# Tuning a nanobody against a CopG-like protein

The target is a bacterial CopG-like ribbon-helix-helix domain-containing protein.

Target sequence: MTAKITLNLPDEVYHQAELLAQQCHRSVSEILVETLENFLLPTAKPVSALSDSELIAQTQLRLQPVQEQRLSELLDRQQSGTIISVEREELQALIHIYEARLLRQAQALNEAVRRGLLEPLKG

Starting nanobody, numbered sequentially rather than by an antibody scheme: EVQLVESGGGLVQPGGSLTLSCAASGFTFSNAPMAWYRQAPGKKRELVAFITMTAGTVYMDSVKGRFTISRDNAKNSVYLQMNSLRAEDTAVYYCAAKRVGYIDDSWGQGTLVTVSS

This is the structural model for those sequences.
Amino acid sequence: MTAKITLNLPDEVYHQAELLAQQCHRSVSEILVETLENFLLPTAKPVSALSDSELIAQTQLRLQPVQEQRLSELLDRQQSGTIISVEREELQALIHIYEARLLRQAQALNEAVRRGLLEPLKG
Amino acid sequence: EVQLVESGGGLVQPGGSLTLSCAASGFTFSNAPMAWYRQAPGKKRELVAFITMTAGTVYMDSVKGRFTISRDNAKNSVYLQMNSLRAEDTAVYYCAAKRVGYIDDSWGQGTLVTVSS
Repeated sequence: MTAKITLNLPDEVYHQAELLAQQCHRSVSEILVETLENFLLPTAKPVSALSDSELIAQTQLRLQPVQEQRLSELLDRQQSGTIISVEREELQALIHIYEARLLRQAQALNEAVRRGLLEPLKG
Repeated sequence: EVQLVESGGGLVQPGGSLTLSCAASGFTFSNAPMAWYRQAPGKKRELVAFITMTAGTVYMDSVKGRFTISRDNAKNSVYLQMNSLRAEDTAVYYCAAKRVGYIDDSWGQGTLVTVSS
């Protein structure tokens, strides 16, 4: 069962999707669907079961910039002792999301290097 | 300034054990996930073990069950306990910090582990 929607994409988003599609020999539509699945359901499959394009997308998992800024702000408040109880709950949720994405990203990078898709960091 | 200093490397026989340490300074250690990477001669650098702020861990498959990453926030240190060492574990081991809000990881200078009979 699938849903159909029509999207107007910014040109730079479309161009980046085209570049990834070309790299992976996939359509732009497939790349967009896989990107959304990876963002919304990042741990649905083991990294060994991901397509090459899904895997490359997961090597780039990050929090949204505003979420990273908020996480940094709340960590500073915790360290300075100015955090309040509702902010502690928010901080725990953001830590959970952040760490889950970093763990997944690390797994994806190792698998991508194993498949020969990305060069590892040079020393 | 962020500094990461690895220690504990050396020559060890196959089947032996070694503990690597990484002392951190210049940032709030408890707010940063930490990792160990290794690079064998002629090989690309690879993730060995990863530990989160809340002590969640990931290990590469070839070291799972043999290596243990841990952290001590009071000592600003991360450790890698390596047991049942094999020749293929020979590499320079690097400590890395993944600070919130920073694009690039911070890296140490590395410590050499040689597993040889």

All structures and binding effects described here come from computation, not from measurement.

## Design 1: Thr52Met and Lys98Leu

Substituting Thr52Met and Lys98Leu in the nanobody is predicted to leave binding about the same. In CDR2, Met52 still rests against the target's Glu99 and Leu103 but lacks the hydroxyl that hydrogen-bonded to Glu99, and the binder's nearby Phe50 loses its packing. In exchange, Leu98 in CDR3 forms a backbone hydrogen bond to target Tyr98, and binder Met60 reaches target Asn110. These changes may cancel out. The starting nanobody remains the reference, the best design so far and the one the next design builds on.

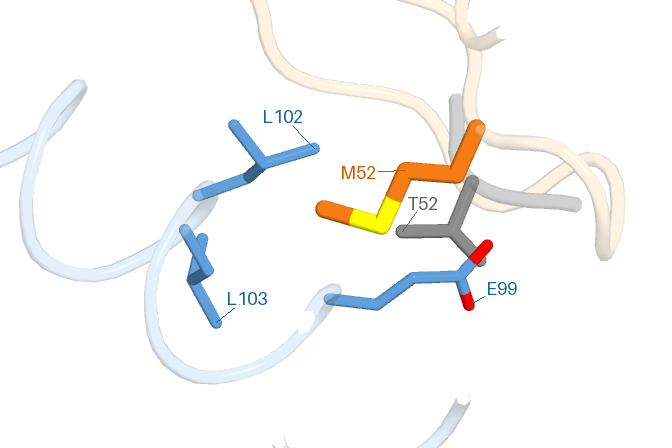
Thr52Met, with the old side chain in gray, the new one in orange and target Glu99, Leu102 and Leu103 in blue. In every panel, a dashed line is a polar contact in that particular model; only those that persist from model to model count as bonds in the text.

## Design 2: Thr52Lys and Met53Asp

Together, Thr52Lys and Met53Asp are predicted to diminish binding sharply. In the reference, both CDR2 residues hydrogen-bond to target Glu99, and Met53 lies against target Ile95 and Tyr98. The variant cannot be placed reliably on the target, so its contacts are unknown. One plausible cost is that a short, charged aspartate suits that nonpolar patch poorly.

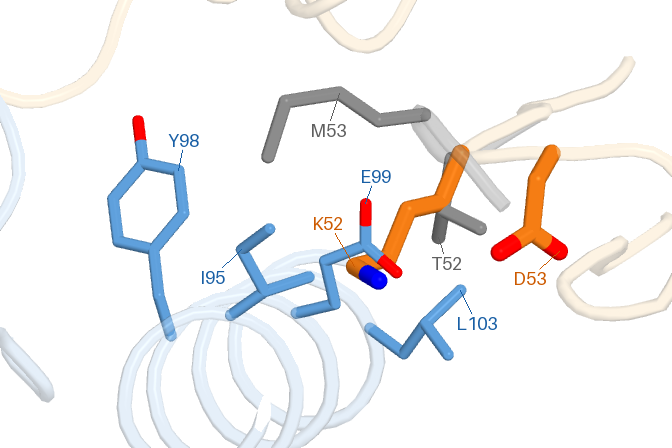
Thr52Lys and Met53Asp overlaid on the reference pose, with target Ile95, Tyr98, Glu99 and Leu103.

## Design 3: Thr54Ile and Val100Glu

Pairing Thr54Ile with Val100Glu is predicted to diminish binding greatly. Thr54 in CDR2 normally hydrogen-bonds to target Glu99 through both backbone and side chain, while Val100 in CDR3 nestles among target Leu71, Ser72, Leu75 and Tyr98. No dependable complex emerges, but removing the hydroxyl and putting a charge in a largely hydrophobic site could each do harm.

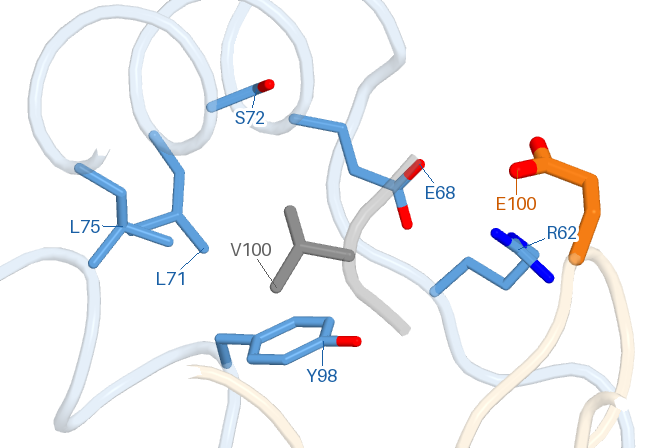
Val100Glu overlaid on the reference pose, near target Leu71, Ser72, Leu75 and Tyr98.

## Design 4: Thr54Lys and Val100Met

At the same positions, Thr54Lys and Val100Met are predicted to diminish binding by a wide margin. Lysine might seem a natural partner for target Glu99, but it may be too long to reproduce threonine's close hydrogen bond. Methionine stays hydrophobic yet could crowd the site valine fills. With the bound arrangement uncertain, both ideas are inferences.

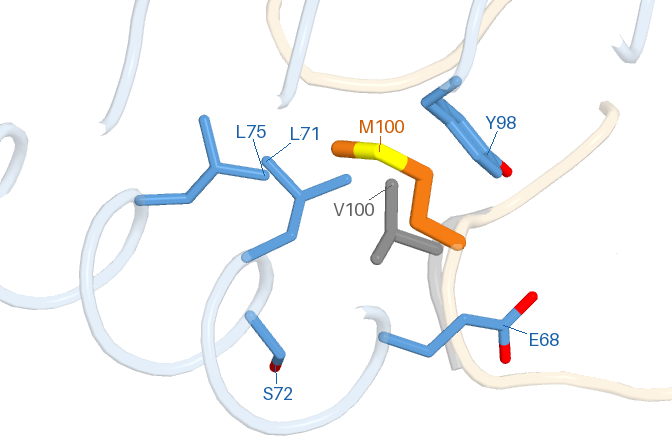
Val100Met superimposed on the reference pose, beside target Glu68, Leu71, Ser72, Leu75 and Tyr98.

## Design 5: Asn31Gly and Phe50His

The combination of Asn31Gly and Phe50His is predicted to diminish binding. In the reference, Asn31 in CDR1 touches target Leu75, and Phe50 in CDR2 covers target Leu102 and Leu103. Glycine has no side chain to offer, and histidine is a more polar partner for leucines. Either could loosen the fit, though the model is too uncertain to show it.

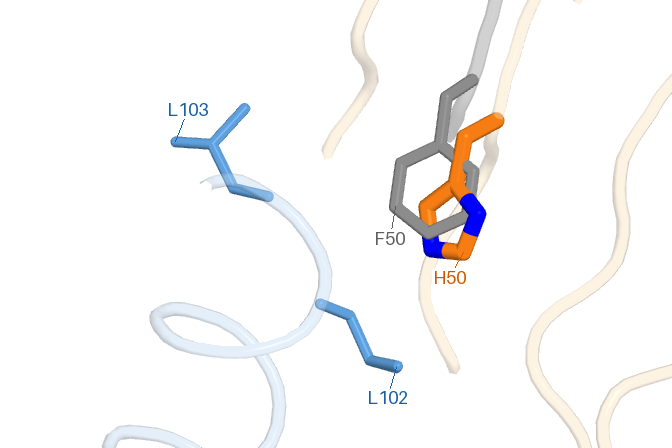
Phe50His beside target Leu102 and Leu103.

## Design 6: Asn31Val and Ile103Leu

With Asn31Val and Ile103Leu, binding is predicted to diminish. The binder's Ile103, in CDR3, only grazes target Arg62 in the reference, and valine looks like a reasonable neighbor for target Leu75. The variant has no trustworthy placement, and the old contacts do not explain the decline.

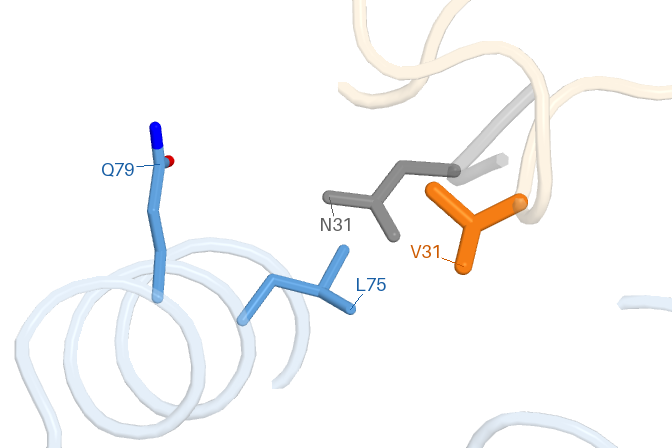
Asn31Val near target Leu75 and Gln79.

## Design 7: Met53Ser and Thr54Arg

Introducing Met53Ser and Thr54Arg into CDR2 is predicted to diminish binding. Serine is probably too small to cover target Ile95 and Tyr98 as methionine does. Arginine complements the charge of target Glu99 but replaces a compact hydrogen-bonding partner with a long, flexible one. Where the new side chains would settle is unresolved.

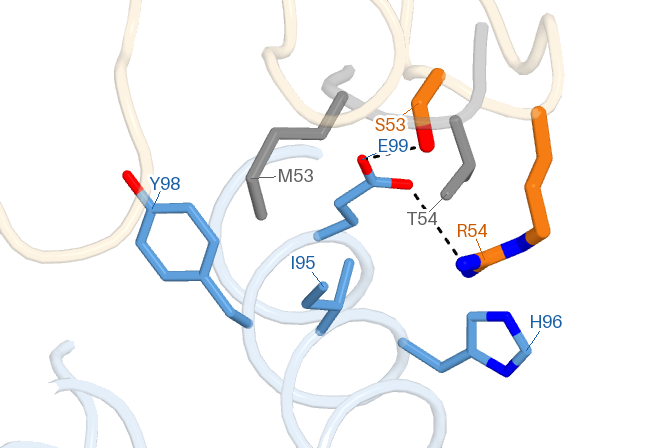
Met53Ser and Thr54Arg with target Ile95, His96, Tyr98 and Glu99.

## Design 8: Thr28Arg and Tyr102Ile

Thr28Arg and Tyr102Ile leave predicted binding essentially unchanged. In CDR1, Arg28 preserves threonine's packing and hydrogen bond with target Gln79, while binder position 102 in CDR3 makes no lasting contact as either residue. Elsewhere, binder Lys98 gains target Leu102 as binder Pro33 loses target Tyr98. Both substitutions seem tolerated, but neither is carried forward.

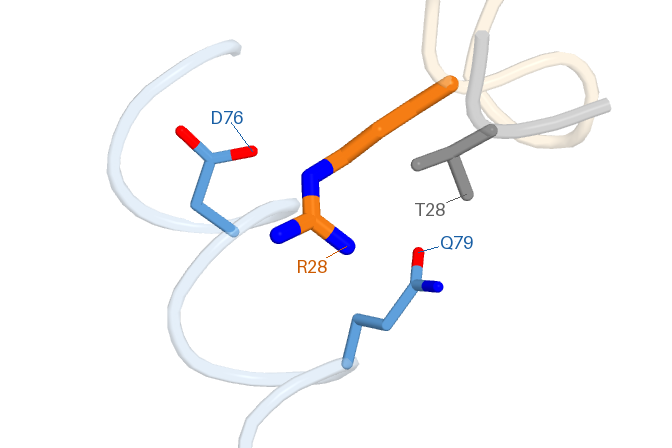
Thr28Arg near target Asp76 and Gln79.

## Design 9: Thr54Phe and Val58Ile

Thr54Phe combined with Val58Ile is predicted to diminish binding. Phenylalanine brings a bulky ring with no hydroxyl for target Glu99, and isoleucine enlarges a CDR2 side chain that already meets target Leu103 and Gln107. The first is the bigger chemical change, but there is no reliable complex and the effects cannot be separated.

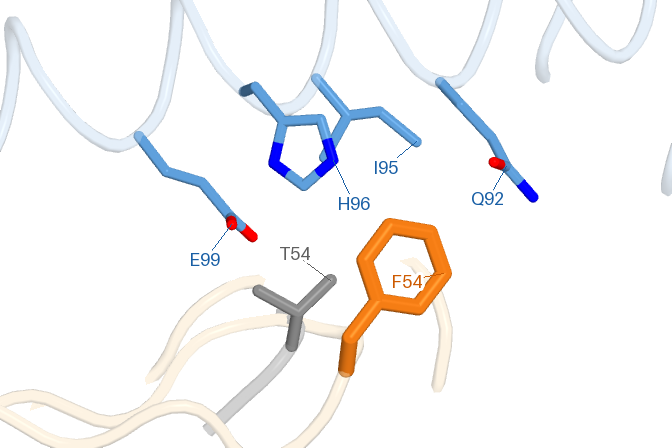
Thr54Phe with target Gln92, Ile95, His96 and Glu99.

## Design 10: Asn31Ile and Arg99Leu

The substitutions Asn31Ile and Arg99Leu are predicted to diminish binding severely. Both swap polar side chains for hydrophobic ones. In the reference, Asn31 meets target Leu75, and Arg99 in CDR3 merely brushes target Tyr98. Such light contacts do not account for so large a drop, and the variant's position on the target is unclear.

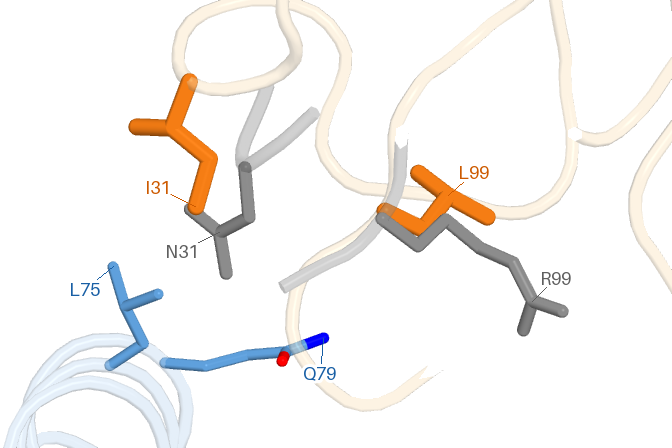
Asn31Ile and Arg99Leu, shown with target Leu75 and Gln79.

## Design 11: Asn31Tyr and Met53Leu

A design carrying Asn31Tyr and Met53Leu shows diminished binding in the prediction. Tyrosine adds considerable bulk beside target Leu75. Leucine keeps position 53 hydrophobic, but its branched shape may follow target Ile95 and Tyr98 less well than flexible methionine. No convincing bound model is available to check either idea.

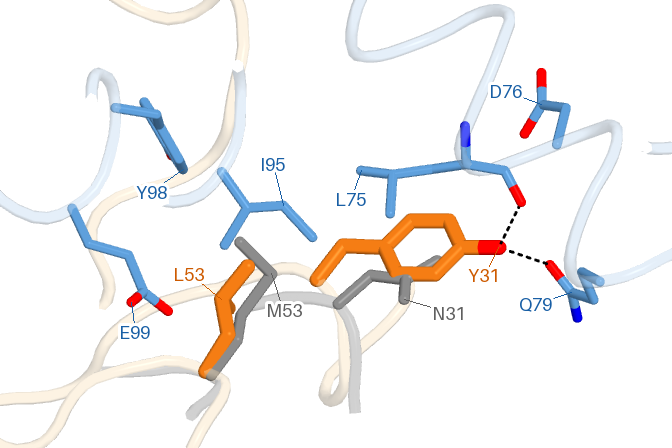
Asn31Tyr and Met53Leu with target Leu75, Gln79, Ile95, Tyr98 and Glu99.

## Design 12: Thr57Tyr and Val100Tyr

Adding aromatic rings through Thr57Tyr and Val100Tyr is predicted to diminish binding. Thr57 in CDR2 only skims target Leu103, whereas Val100 sits against target Leu71, Ser72, Leu75 and Tyr98. Tyrosine may be too large for that site, although the variant's placement is doubtful and position 57 could contribute.

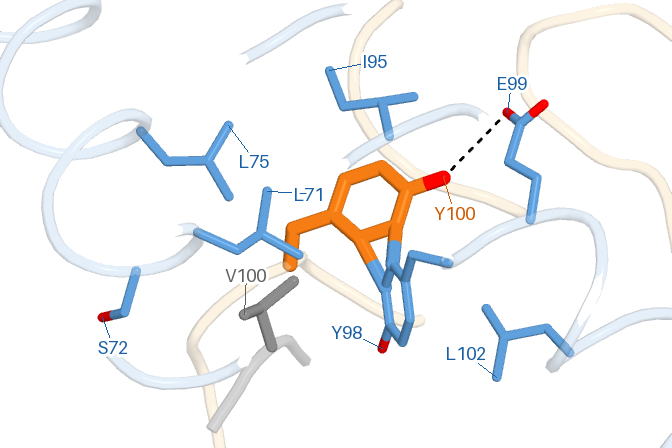
Val100Tyr among target residues including Leu71, Ser72, Leu75 and Tyr98.

## Design 13: Thr52Tyr and Gly56Arg

In CDR2, Thr52Tyr and Gly56Arg are predicted to boost binding. Tyr52 leans on target Glu99, but the hydrogen bonds to that glutamate from binder positions 52 and 54 disappear. Binder Pro33 shifts from target Leu102 to Glu99, binder Lys44 reaches target Val113, and binder Lys98 gains a backbone hydrogen bond to target Tyr98.

Arg56 holds no stable contact, though its charge might be favorable near Glu99. The contacts give no clear reason for the gain. Both substitutions enter the new reference.

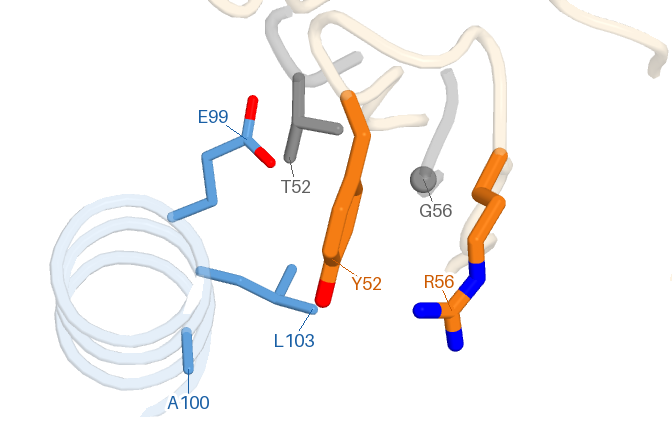
Thr52Tyr and Gly56Arg near target Glu99, Ala100 and Leu103.

## Design 14: Asn31Leu and Pro33Leu

Placing Asn31Leu and Pro33Leu in CDR1 is predicted to diminish binding steeply. In the reference, Asn31 touches target Leu75 and Pro33 sits against target Tyr98 and Glu99. Leucine at 33 needs more room and removes proline's backbone constraint, which might disturb the loop. The complex is too uncertain to tell which substitution matters.

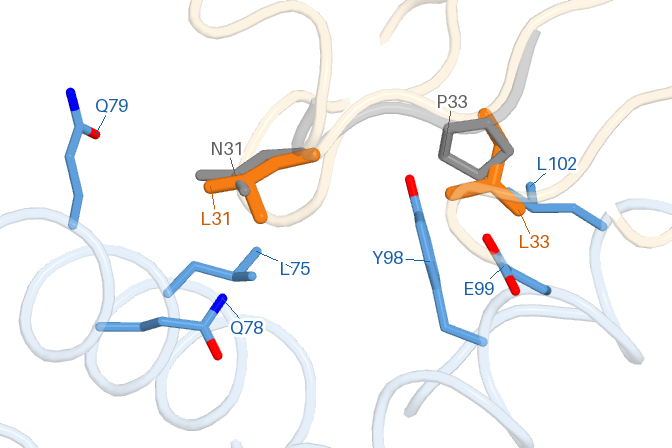
Asn31Leu and Pro33Leu overlaid on the reference pose, with target Leu75, Gln79, Tyr98, Glu99 and Leu102.

## Design 15: Val100Pro and Ile103Glu

The CDR3 pair Val100Pro and Ile103Glu is predicted to diminish binding. Pro100 still contacts target Leu71 and Tyr98, but it gives up packing against target Ser72, and its backbone hydrogen bond moves from Tyr98 to Ser72. Proline lacks a backbone NH, which may force this rearrangement. Glu103 stays at the fringe of target Arg62, with no salt bridge to compensate.

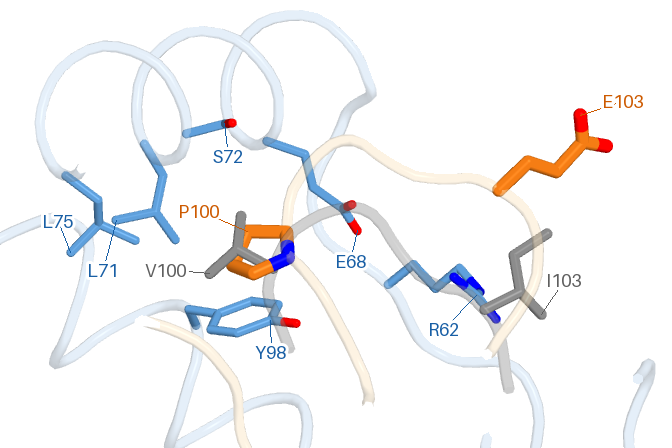
Val100Pro and Ile103Glu with target Arg62, Leu71, Ser72, Leu75 and Tyr98.

## Design 16: Tyr52Thr and Val58Asn

The reversion Tyr52Thr, together with Val58Asn, is predicted to boost binding. Thr52 recovers its hydrogen bond to target Glu99 and its contact with target Leu103, and binder Thr54 regains its backbone hydrogen bond to Glu99. Asn58 rests on target Ala106, whereas valine touched Leu103.

The restored bonds may outweigh the losses, which include binder Lys98's backbone bond to target Tyr98, but Asn58 could also be responsible. This design becomes the reference, differing from the start by Gly56Arg and Val58Asn.

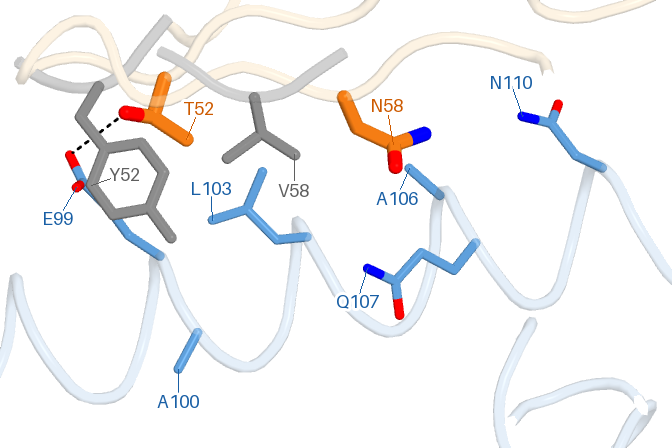
Tyr52Thr and Val58Asn with target Glu99, Leu103, Ala106, Gln107 and Asn110.

## Design 17: Pro33Ala and Gly101Arg

With Pro33Ala and Gly101Arg, the prediction is a boost in binding. In CDR3, Gly101 hardly reaches target Glu68, but Arg101 extends along target Glu68, Gln69 and Ser72. Ala33 gives up proline's packing against target Tyr98 and Leu102, keeping only a faint touch on the latter. In the binder's framework, Arg45 gains contact with target Pro120, and Trp107 hydrogen-bonds to the backbone of target Lys122.

Arginine's added surface and its positive charge near Glu68 offer a likely explanation, though the smaller alanine may also help the nanobody settle. Both substitutions join the reference.

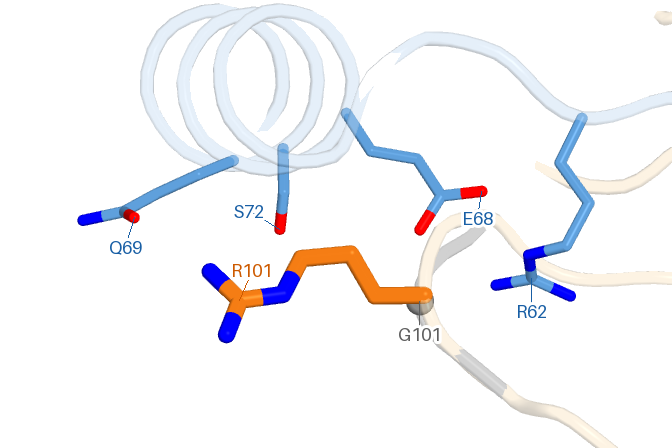
Gly101Arg beside target Arg62, Glu68, Gln69 and Ser72.

## Design 18: Asn31Arg and Thr54His

Asn31Arg alongside Thr54His is predicted to diminish binding. Arg31 adds hydrogen bonds to target Gln79 and the backbone of target Leu75, while His54 keeps the bonds to target Glu99 and also touches target Ile95. However, binder Thr28 loses its hold on Gln79, and binder Arg45 leaves target Pro120. Arg31 may simply displace an existing partner, but the contacts do not fully explain the decline. The reference is unchanged.

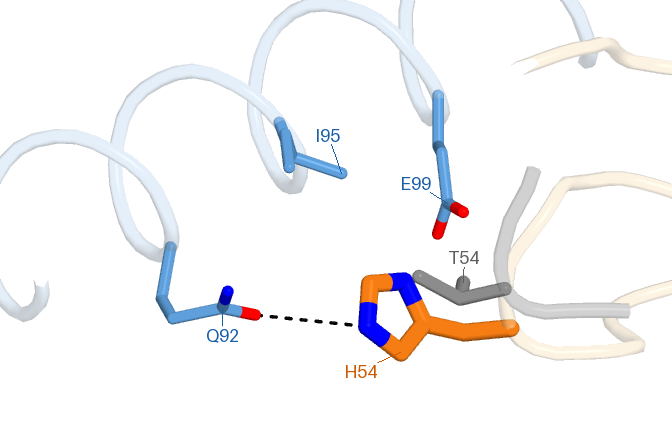
Thr54His with target Gln92, Ile95 and Glu99.

## The final design and what the target wants

Design 17 is the best overall. Its substitutions relative to the start, Pro33Ala, Gly56Arg, Val58Asn and Gly101Arg, are together predicted to boost binding greatly, and its interface is modelled with confidence.

Final sequence: EVQLVESGGGLVQPGGSLTLSCAASGFTFSNAAMAWYRQAPGKKRELVAFITMTARTNYMDSVKGRFTISRDNAKNSVYLQMNSLRAEDTAVYYCAAKRVRYIDDSWGQGTLVTVSS

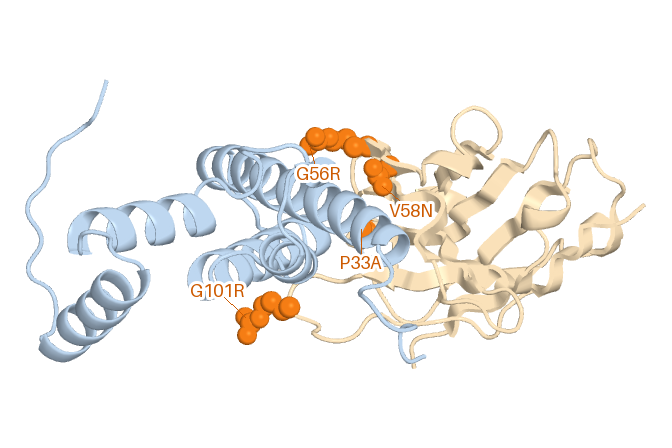
The whole final complex, with the target in pale blue, the binder in pale orange and side chains that differ from the start as orange spheres.

The predictions favor a binder that surrounds target Glu99 with hydrogen bonds and covers the hydrophobic helix surface around it. Small hydroxyl-bearing threonines at binder positions 52 and 54 supply those bonds, although 52 can also accommodate methionine or tyrosine. Flexible Met53 covers target Ile95 and Tyr98, aromatic Phe50 covers target Leu102, Leu103 and Ala106, and compact Val100 fits against target Leu71, Ser72 and Tyr98.

Around this core, the favored binder has a small residue at 33 and polar side chains at the edges: Thr28 on target Gln79, Asn31 on target Leu75, Arg56 on target Leu103, Asn58 on target Ala106 and Arg101 along target Glu68, Gln69 and Ser72. Its framework adds Leu47 against target Ala106 and Leu109, with Tyr37, Arg45 and Trp107 meeting the target's C-terminal tail.

The predictions argue against larger side chains at binder position 54, small polar ones at 53, and charge, bulk or proline at 100. Every design that replaces Asn31, Met53, Thr54 or Val100 has weaker predicted binding. Because those substitutions always come in pairs, these positions are best treated as likely sensitive rather than individually proven essential.